The site on this bacterial NYN domain-containing protein poses a mixed chemical problem. Exposed nonpolar side chains lie beside acidic ones on a helix, flanked by loops bearing aromatic, amide and basic groups. A binder has to cover the greasy surface without burying charges unpaired.

Target sequence, possibly a single domain: MRDKETIAVFIDADNAPAQKIDKVLSELARYGVVNIRKAYGNWKNQNLKPWEDVLHEFAIQPIQQFDLTKGKNATDMALVIDVMDVLYTKDIDVICLVSSDCDFTPLVTRTLADGKFVIGFGERKAPLAFVNSWREKSTFSFC

Starting 63-residue minibinder: NRLEEAYKEARRLYEEFSNEYRRIVKEGKDPDKRLRELYDRVLKVRKEFIEKYGLDFLYEPLQ

Modelled complex:
Amino acid sequence: MRDKETIAVFIDADNAPAQKIDKVLSELARYGVVNIRKAYGNWKNQNLKPWEDVLHEFAIQPIQQFDLTKGKNATDMALVIDVMDVLYTKDIDVICLVSSDCDFTPLVTRTLADGKFVIGFGERKAPLAFVNSWREKSTFSFC
Amino acid sequence: NRLEEAYKEARRLYEEFSNEYRRIVKEGKDPDKRLRELYDRVLKVRKEFIEKYGLDFLYEPLQ
């Protein structure tokens, strides 16, 4: 029997719906075992309140972002560095990104160059370049 | 003090990486050697900072 692939999940909570994460995790179970589950955001923000029960229920580690320049850029960069750390130092087969933000395009390109598979979950309104970067692991949009 | 000074330096390096990353995204280019060098430095400093201080400068502690 083959070993299942190992998956790391990185969630941009500011740009992802909390109520969809159970569906995301169910879909990932088709590919393997999710060993890393991290969600990035400013958890003091009331807009992220729906995440409270979801983080606990699915054992997702909340990562508190600094408010350096306001907006999503600070969140994206901590996530970006963590993904690149996994690419370099961890034995992970699949990277899953949950966000519709196109700032991840250079990261997806890097992941494909390193031979890792990328699965993306995002809204259909994601920029075409971000969506096209996931060509090896086709992914839906939900809303 | 020494922790505060080390923290400020580590955050400055992280911001330098962040600015370069955003520049590459804005220009629509592939990652380059400079971005890789900044990334390597951030990861090295991060590991050393965690080992020395038990803290991760990329994450803000929850209050």

All structures were computed, and every binding outcome is a prediction from a modelled interface, not a measurement.

## Design 1: L58M+Y59R

Carrying L58M+Y59R, the minibinder was predicted to bind more weakly than the starting design. In the binder's terminal loop, L58 had rested against target I81, while Y59 hydrogen-bonded to target K38 and D82. The variant could not be placed reliably, so its contacts offered no explanation.

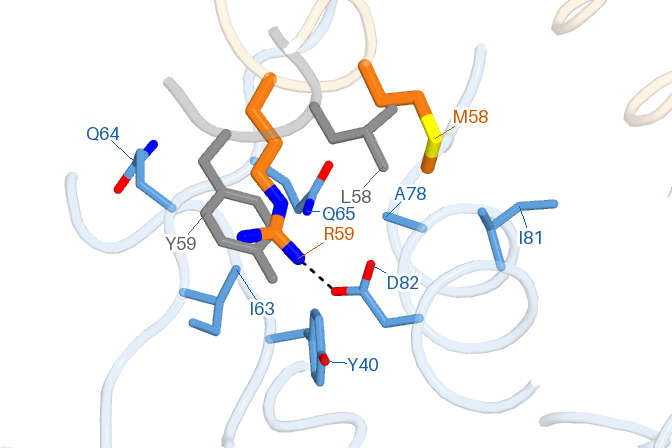
L58M+Y59R near target I63, A78, I81 and D82, with old side chains in gray, new ones in orange and target residues in blue. Only one of the repeated predictions is pictured each time, with dashes for its possible hydrogen bonds; the text follows the consensus of the predictions, so the two can differ.

## Design 2: Y7V+E60M

With Y7V+E60M, the modelled complex seemed more tightly bound, and this became the current lead. Binder Y7, in helix 1, had grazed target F66, whereas V7 made no lasting contact. Loop residue E60 had formed a salt bridge with target K44 and a backbone hydrogen bond with Q64; M60 only brushed target F66 and L68. The gain may have arisen elsewhere, as binder Y14 reached target L68 and binder Y21 hydrogen-bonded to the backbone of target L107.

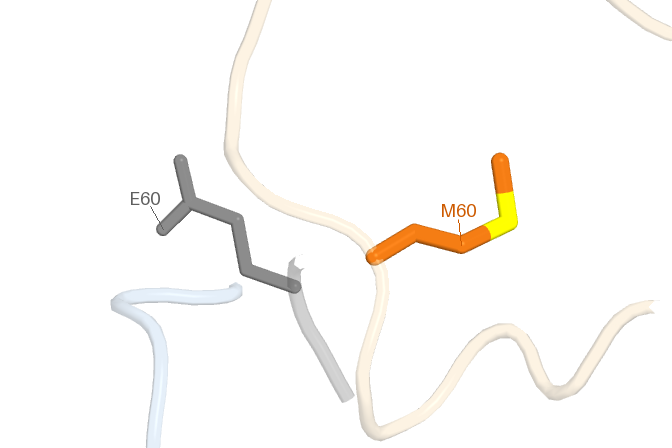
E60M, with the old binder overlaid on the new pose and no target residue near enough to draw.

## Design 3: M60Y

With M60Y in place, predicted engagement was worse than for the current lead. Tyrosine lost methionine's light contacts with target F66 and L68, and binder L58 left target I81. The rigid ring may have unsettled the loop.

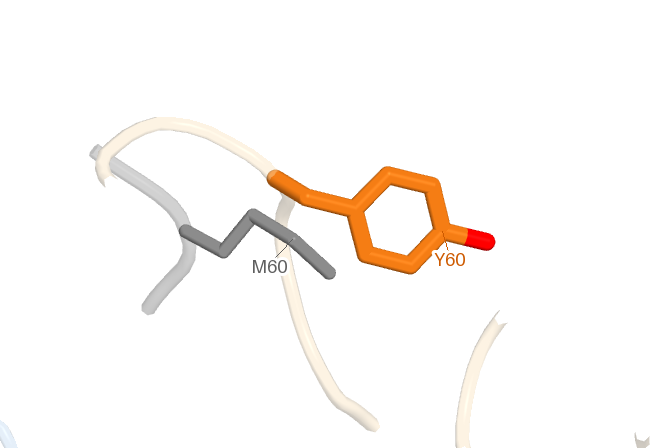
M60Y, with no target residue near enough to draw.

## Design 4: P31I

Carrying P31I, the binder was predicted to be stronger and became the current lead. Proline, in helix 2, had touched target P106 and T109, while isoleucine found no steady partner. The pose shifted: binder A10 and Y14 met target F66, and binder L35 met target M84, although binder F17 left target V80 and I81. The benefit probably came from this reseating.

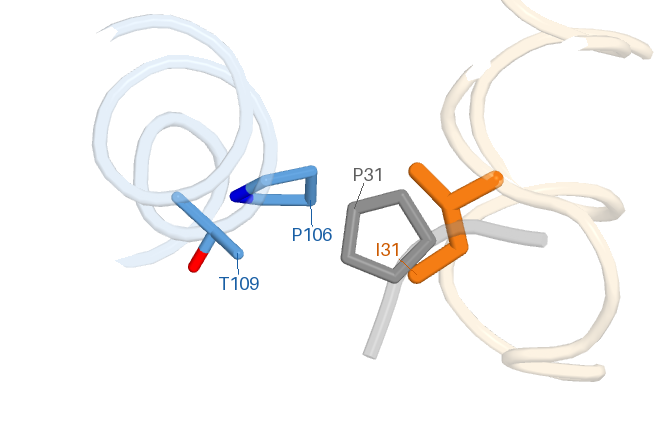
P31I beside target P106 and T109.

## Design 5: Y39H+V42I

With Y39H+V42I, the modelled complex seemed far more loosely bound than the current lead. In helix 2, H39 kept tyrosine's hydrogen bond to target D85 and its contacts with M84 and Y88, but no longer reached I81. Binder I42, like valine, lay against target I81. Binder F17, S18 and L58 all lost target M77, suggesting that the smaller ring, the bulkier neighbour or both disturbed the wider fit.

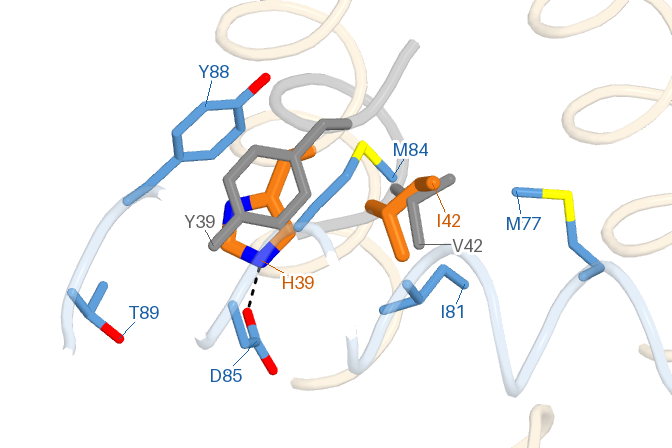
Y39H+V42I among target M77, I81, M84, D85 and Y88.

## Design 6: L35A+L58Y

With L35A+L58Y in place, predicted engagement was far worse, and no dependable pose emerged. Binder L35 had covered target M84, and binder L58 had nestled among target M77, A78 and I81. Alanine may have been too short for the first patch, or tyrosine too large for the second.

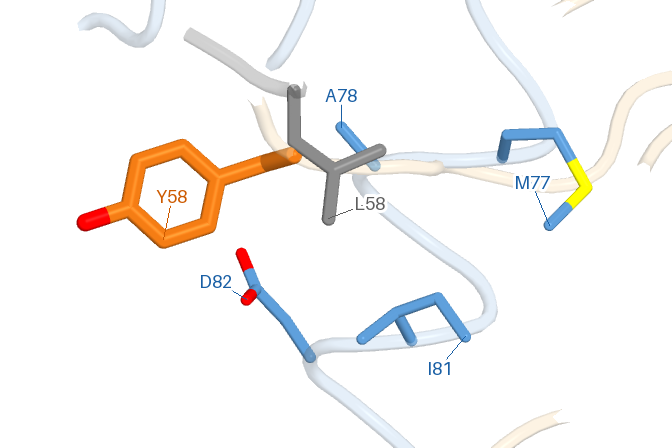
L58Y overlaid on the earlier pose, near target M77, A78, I81 and D82.

## Design 7: R11I+R46Y

Carrying R11I+R46Y, the binder was expected to be much weaker than the current lead. R11 in helix 1 had lain against target F66 and L68, while R46 in helix 2 only skimmed target I81. Arginine's long aliphatic stem can serve as a packing surface, but the variant's placement was too uncertain to show what was lost.

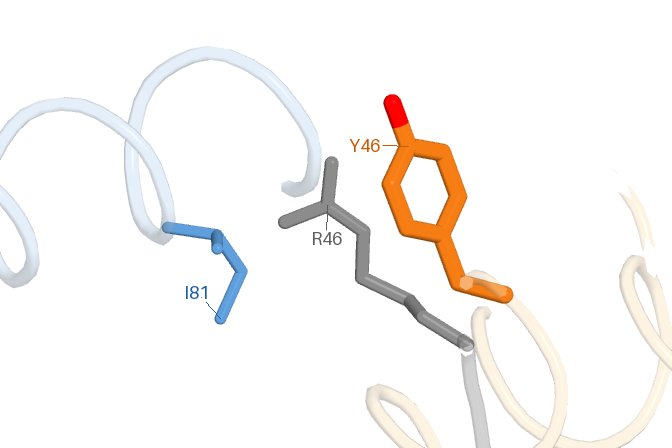
R46Y overlaid on the earlier pose, beside target I81.

## Design 8: Y21V+R36F

With Y21V+R36F, the complex was predicted to be far looser and had no well-defined arrangement. Y21 in helix 1 had contacted target V80, and R36 in helix 2 had contacted target Y88. Valine may have lacked tyrosine's reach, though the two effects were not separated.

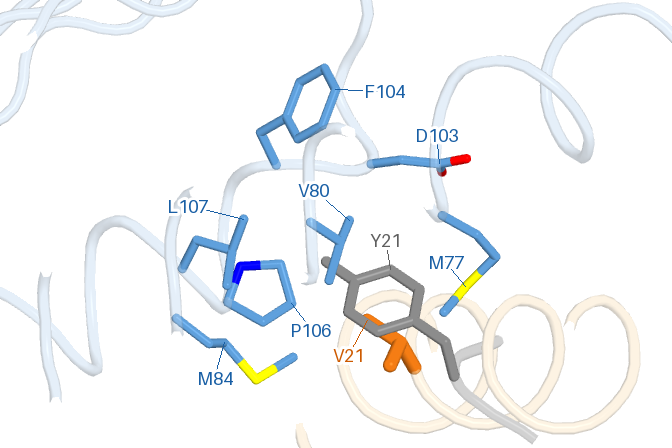
Y21V overlaid on the earlier pose, near target M77, V80, P106 and L107.

## Design 9: Y14I+S18Y

With Y14I+S18Y in place, the modelled binder engaged the target less well. In helix 1, I14 still touched target M77 but lost tyrosine's contact with target F66 and its hydrogen bond to the A78 backbone. Binder Y18 kept serine's contact with target M77, adding N73 and a hydrogen bond to D76. These additions apparently did not offset the losses.

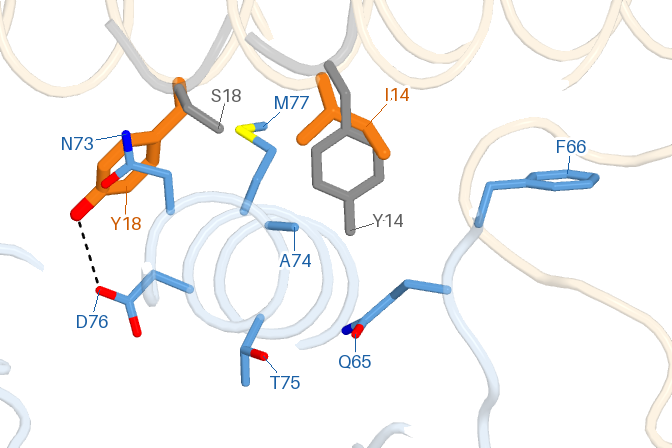
Y14I+S18Y near target F66, N73, A74, D76 and M77.

## Design 10: Q63R

Carrying Q63R, the binder was predicted to be about as strong as the current lead, and the mutation was not kept. The terminal glutamine had leaned on target Q64 and F66, whereas arginine merely grazed target K44. Those glutamine contacts probably contributed little.

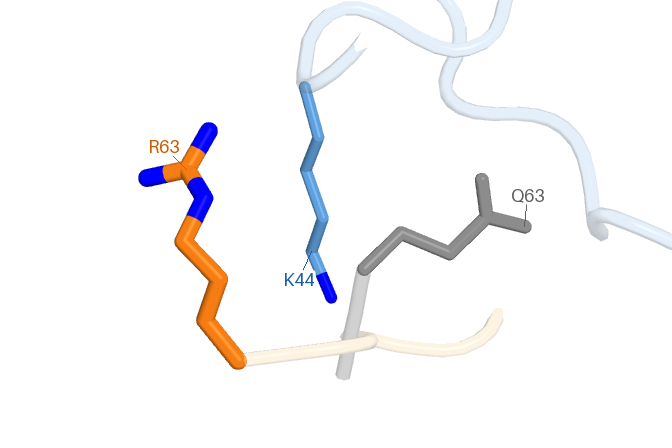
Q63R beside target K44, with the old binder overlaid on the new pose.

## Design 11: Y14F+R36F

With Y14F+R36F, the computed complex seemed more loosely bound, and the pose moved. Binder F14 contacted target L68, M77, A78 and I81, but left F66 and had no hydroxyl for the A78 backbone. Binder F36 added target M84 and R110 to arginine's contact with Y88. The missing hydroxyl may have mattered, although neither mutation was tested alone.

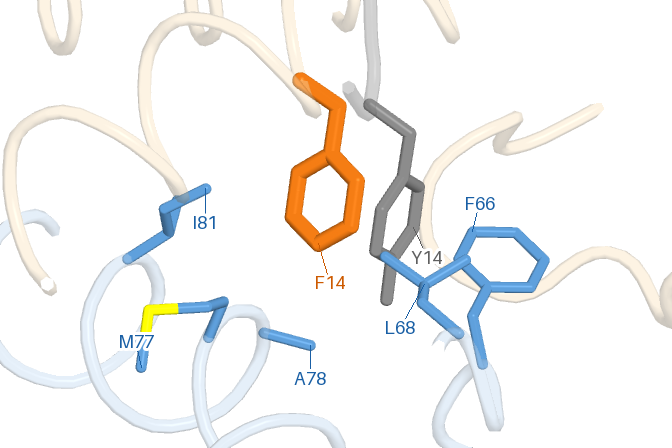
Y14F near target F66, L68, M77, A78 and I81, with the old binder overlaid on the new pose.

## Design 12: D32E+Y39L

With D32E+Y39L in place, predicted engagement was much poorer, with no trustworthy pose. In helix 2, D32 had scarcely reached target R110, whereas Y39 had spanned target I81, M84, D85 and Y88. Leucine offers neither a ring nor a hydrogen bond to target D85, making it the likelier cause.

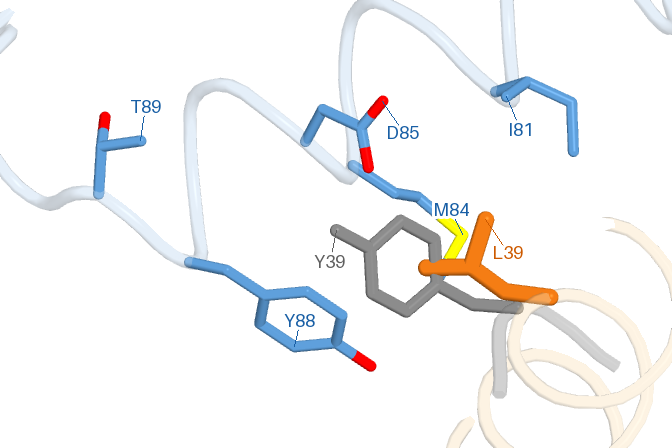
Y39L among target I81, M84, D85 and Y88.

## Design 13: Y14H+Y39G

Carrying Y14H+Y39G, the binder was predicted to be far weaker and could not be positioned with confidence. Both tyrosines had combined packing with a hydrogen bond, Y14 to the target A78 backbone and Y39 to target D85. Histidine is shorter, and glycine removes the side chain and tends to destabilize helices, so either could have contributed.

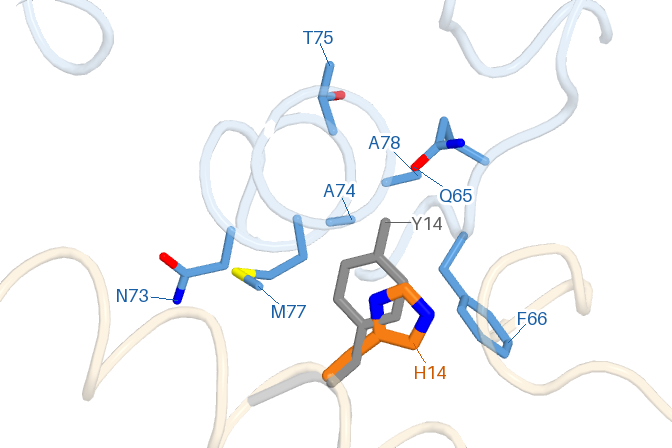
Y14H overlaid on the earlier pose, near target Q65, F66, M77 and A78.

## Design 14: E15K+Y59R

With E15K+Y59R, the modelled complex seemed more tightly bound, and this became the current lead. In helix 1, K15 gave up glutamate's salt bridge to target K70. Binder R59 stayed against target I63 and replaced tyrosine's hydrogen bond to target D82 with a salt bridge, plausibly outweighing repulsion from nearby target K38. Binder S18 also gained a hydrogen bond to the target T75 backbone. Y59R had fared worse alongside L58M in design 1, so the accompanying mutation or the background probably mattered.

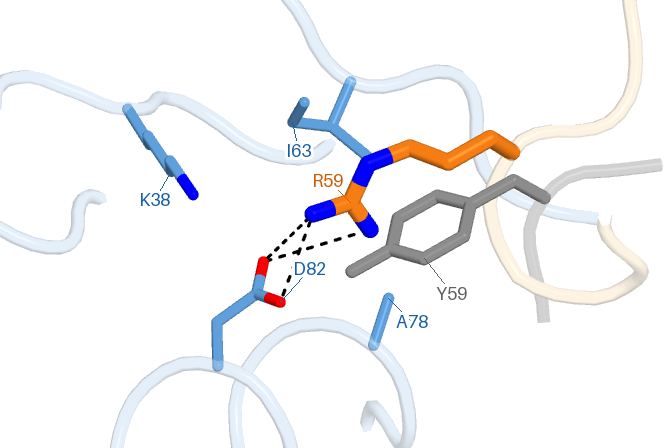
Y59R near target K38, I63, A78 and D82.

## Design 15: V7F+L58V

With V7F+L58V in place, predicted engagement roughly matched that of the current lead, which was retained. Binder F7 settled against target F66, which valine had only brushed. The shorter V58 kept target A78 and I81 but lost M77. Gain and loss may have cancelled.

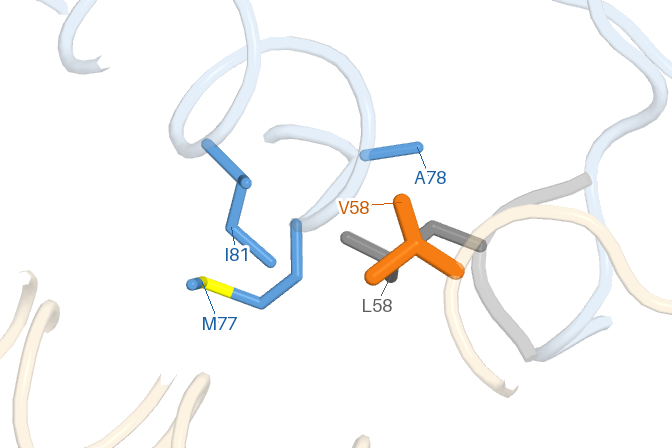
L58V beside target M77, A78 and I81.

## Design 16: M60S+Q63V

Carrying M60S+Q63V, the binder was expected to be about as strong as the current lead, and neither mutation was kept. Binder S60 preserved methionine's contact with target F66, adding Q65 and a backbone hydrogen bond with Q64. Binder V63, like glutamine, made a backbone hydrogen bond to target K44. Reliance on the main chain may explain this tolerance.

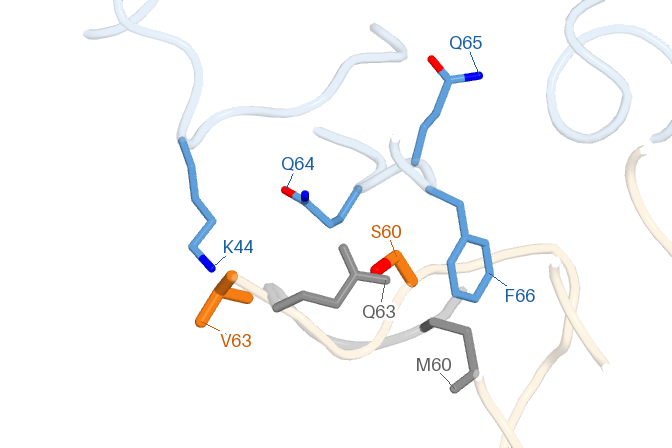
M60S+Q63V near target K44, Q64, Q65 and F66.

## What the predictions favor

Design 14 was the best overall. It carried Y7V+E15K+P31I+Y59R+E60M and was predicted to bind far better than the start, through a confidently modelled interface.

Final sequence: NRLEEAVKEARRLYKEFSNEYRRIVKEGKDIDKRLRELYDRVLKVRKEFIEKYGLDFLRMPLQ

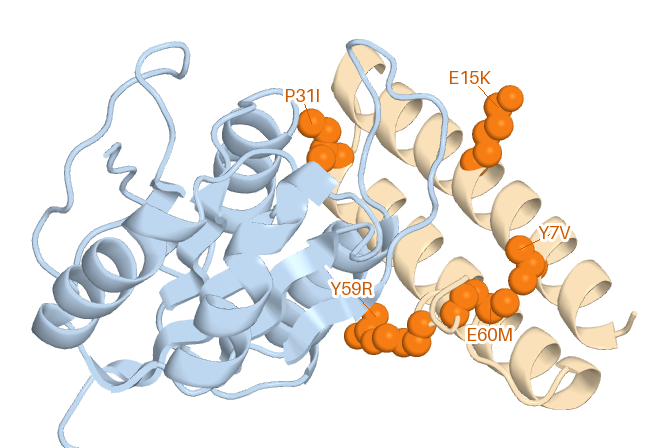
The final complex, with the target in pale blue, the binder in pale orange and side chains that differ from the start as orange spheres.

The predictions favor nonpolar cover for target M77, I81 and M84, supplied by binder F17, L35, V42 and L58, with valine apparently tolerated at 58. They favor tyrosine at binder positions 14 and 39, where a ring packs and a hydroxyl hydrogen-bonds: Y14 by target F66, M77 and A78, and Y39 by target M84, D85 and Y88. Around this core, they support binder Y21 against target V80, binder R11 against target F66 and L68, and a hydrogen-bond donor such as arginine at binder position 59 facing target D82.

Isoleucine is preferred to proline at binder position 31, while positions 7 and 63 appear permissive. Changes to avoid are tyrosine at 60 and, on the less certain evidence of paired mutations, replacing Y14 or Y39, shortening Y21 or L35, or placing a large ring at 58.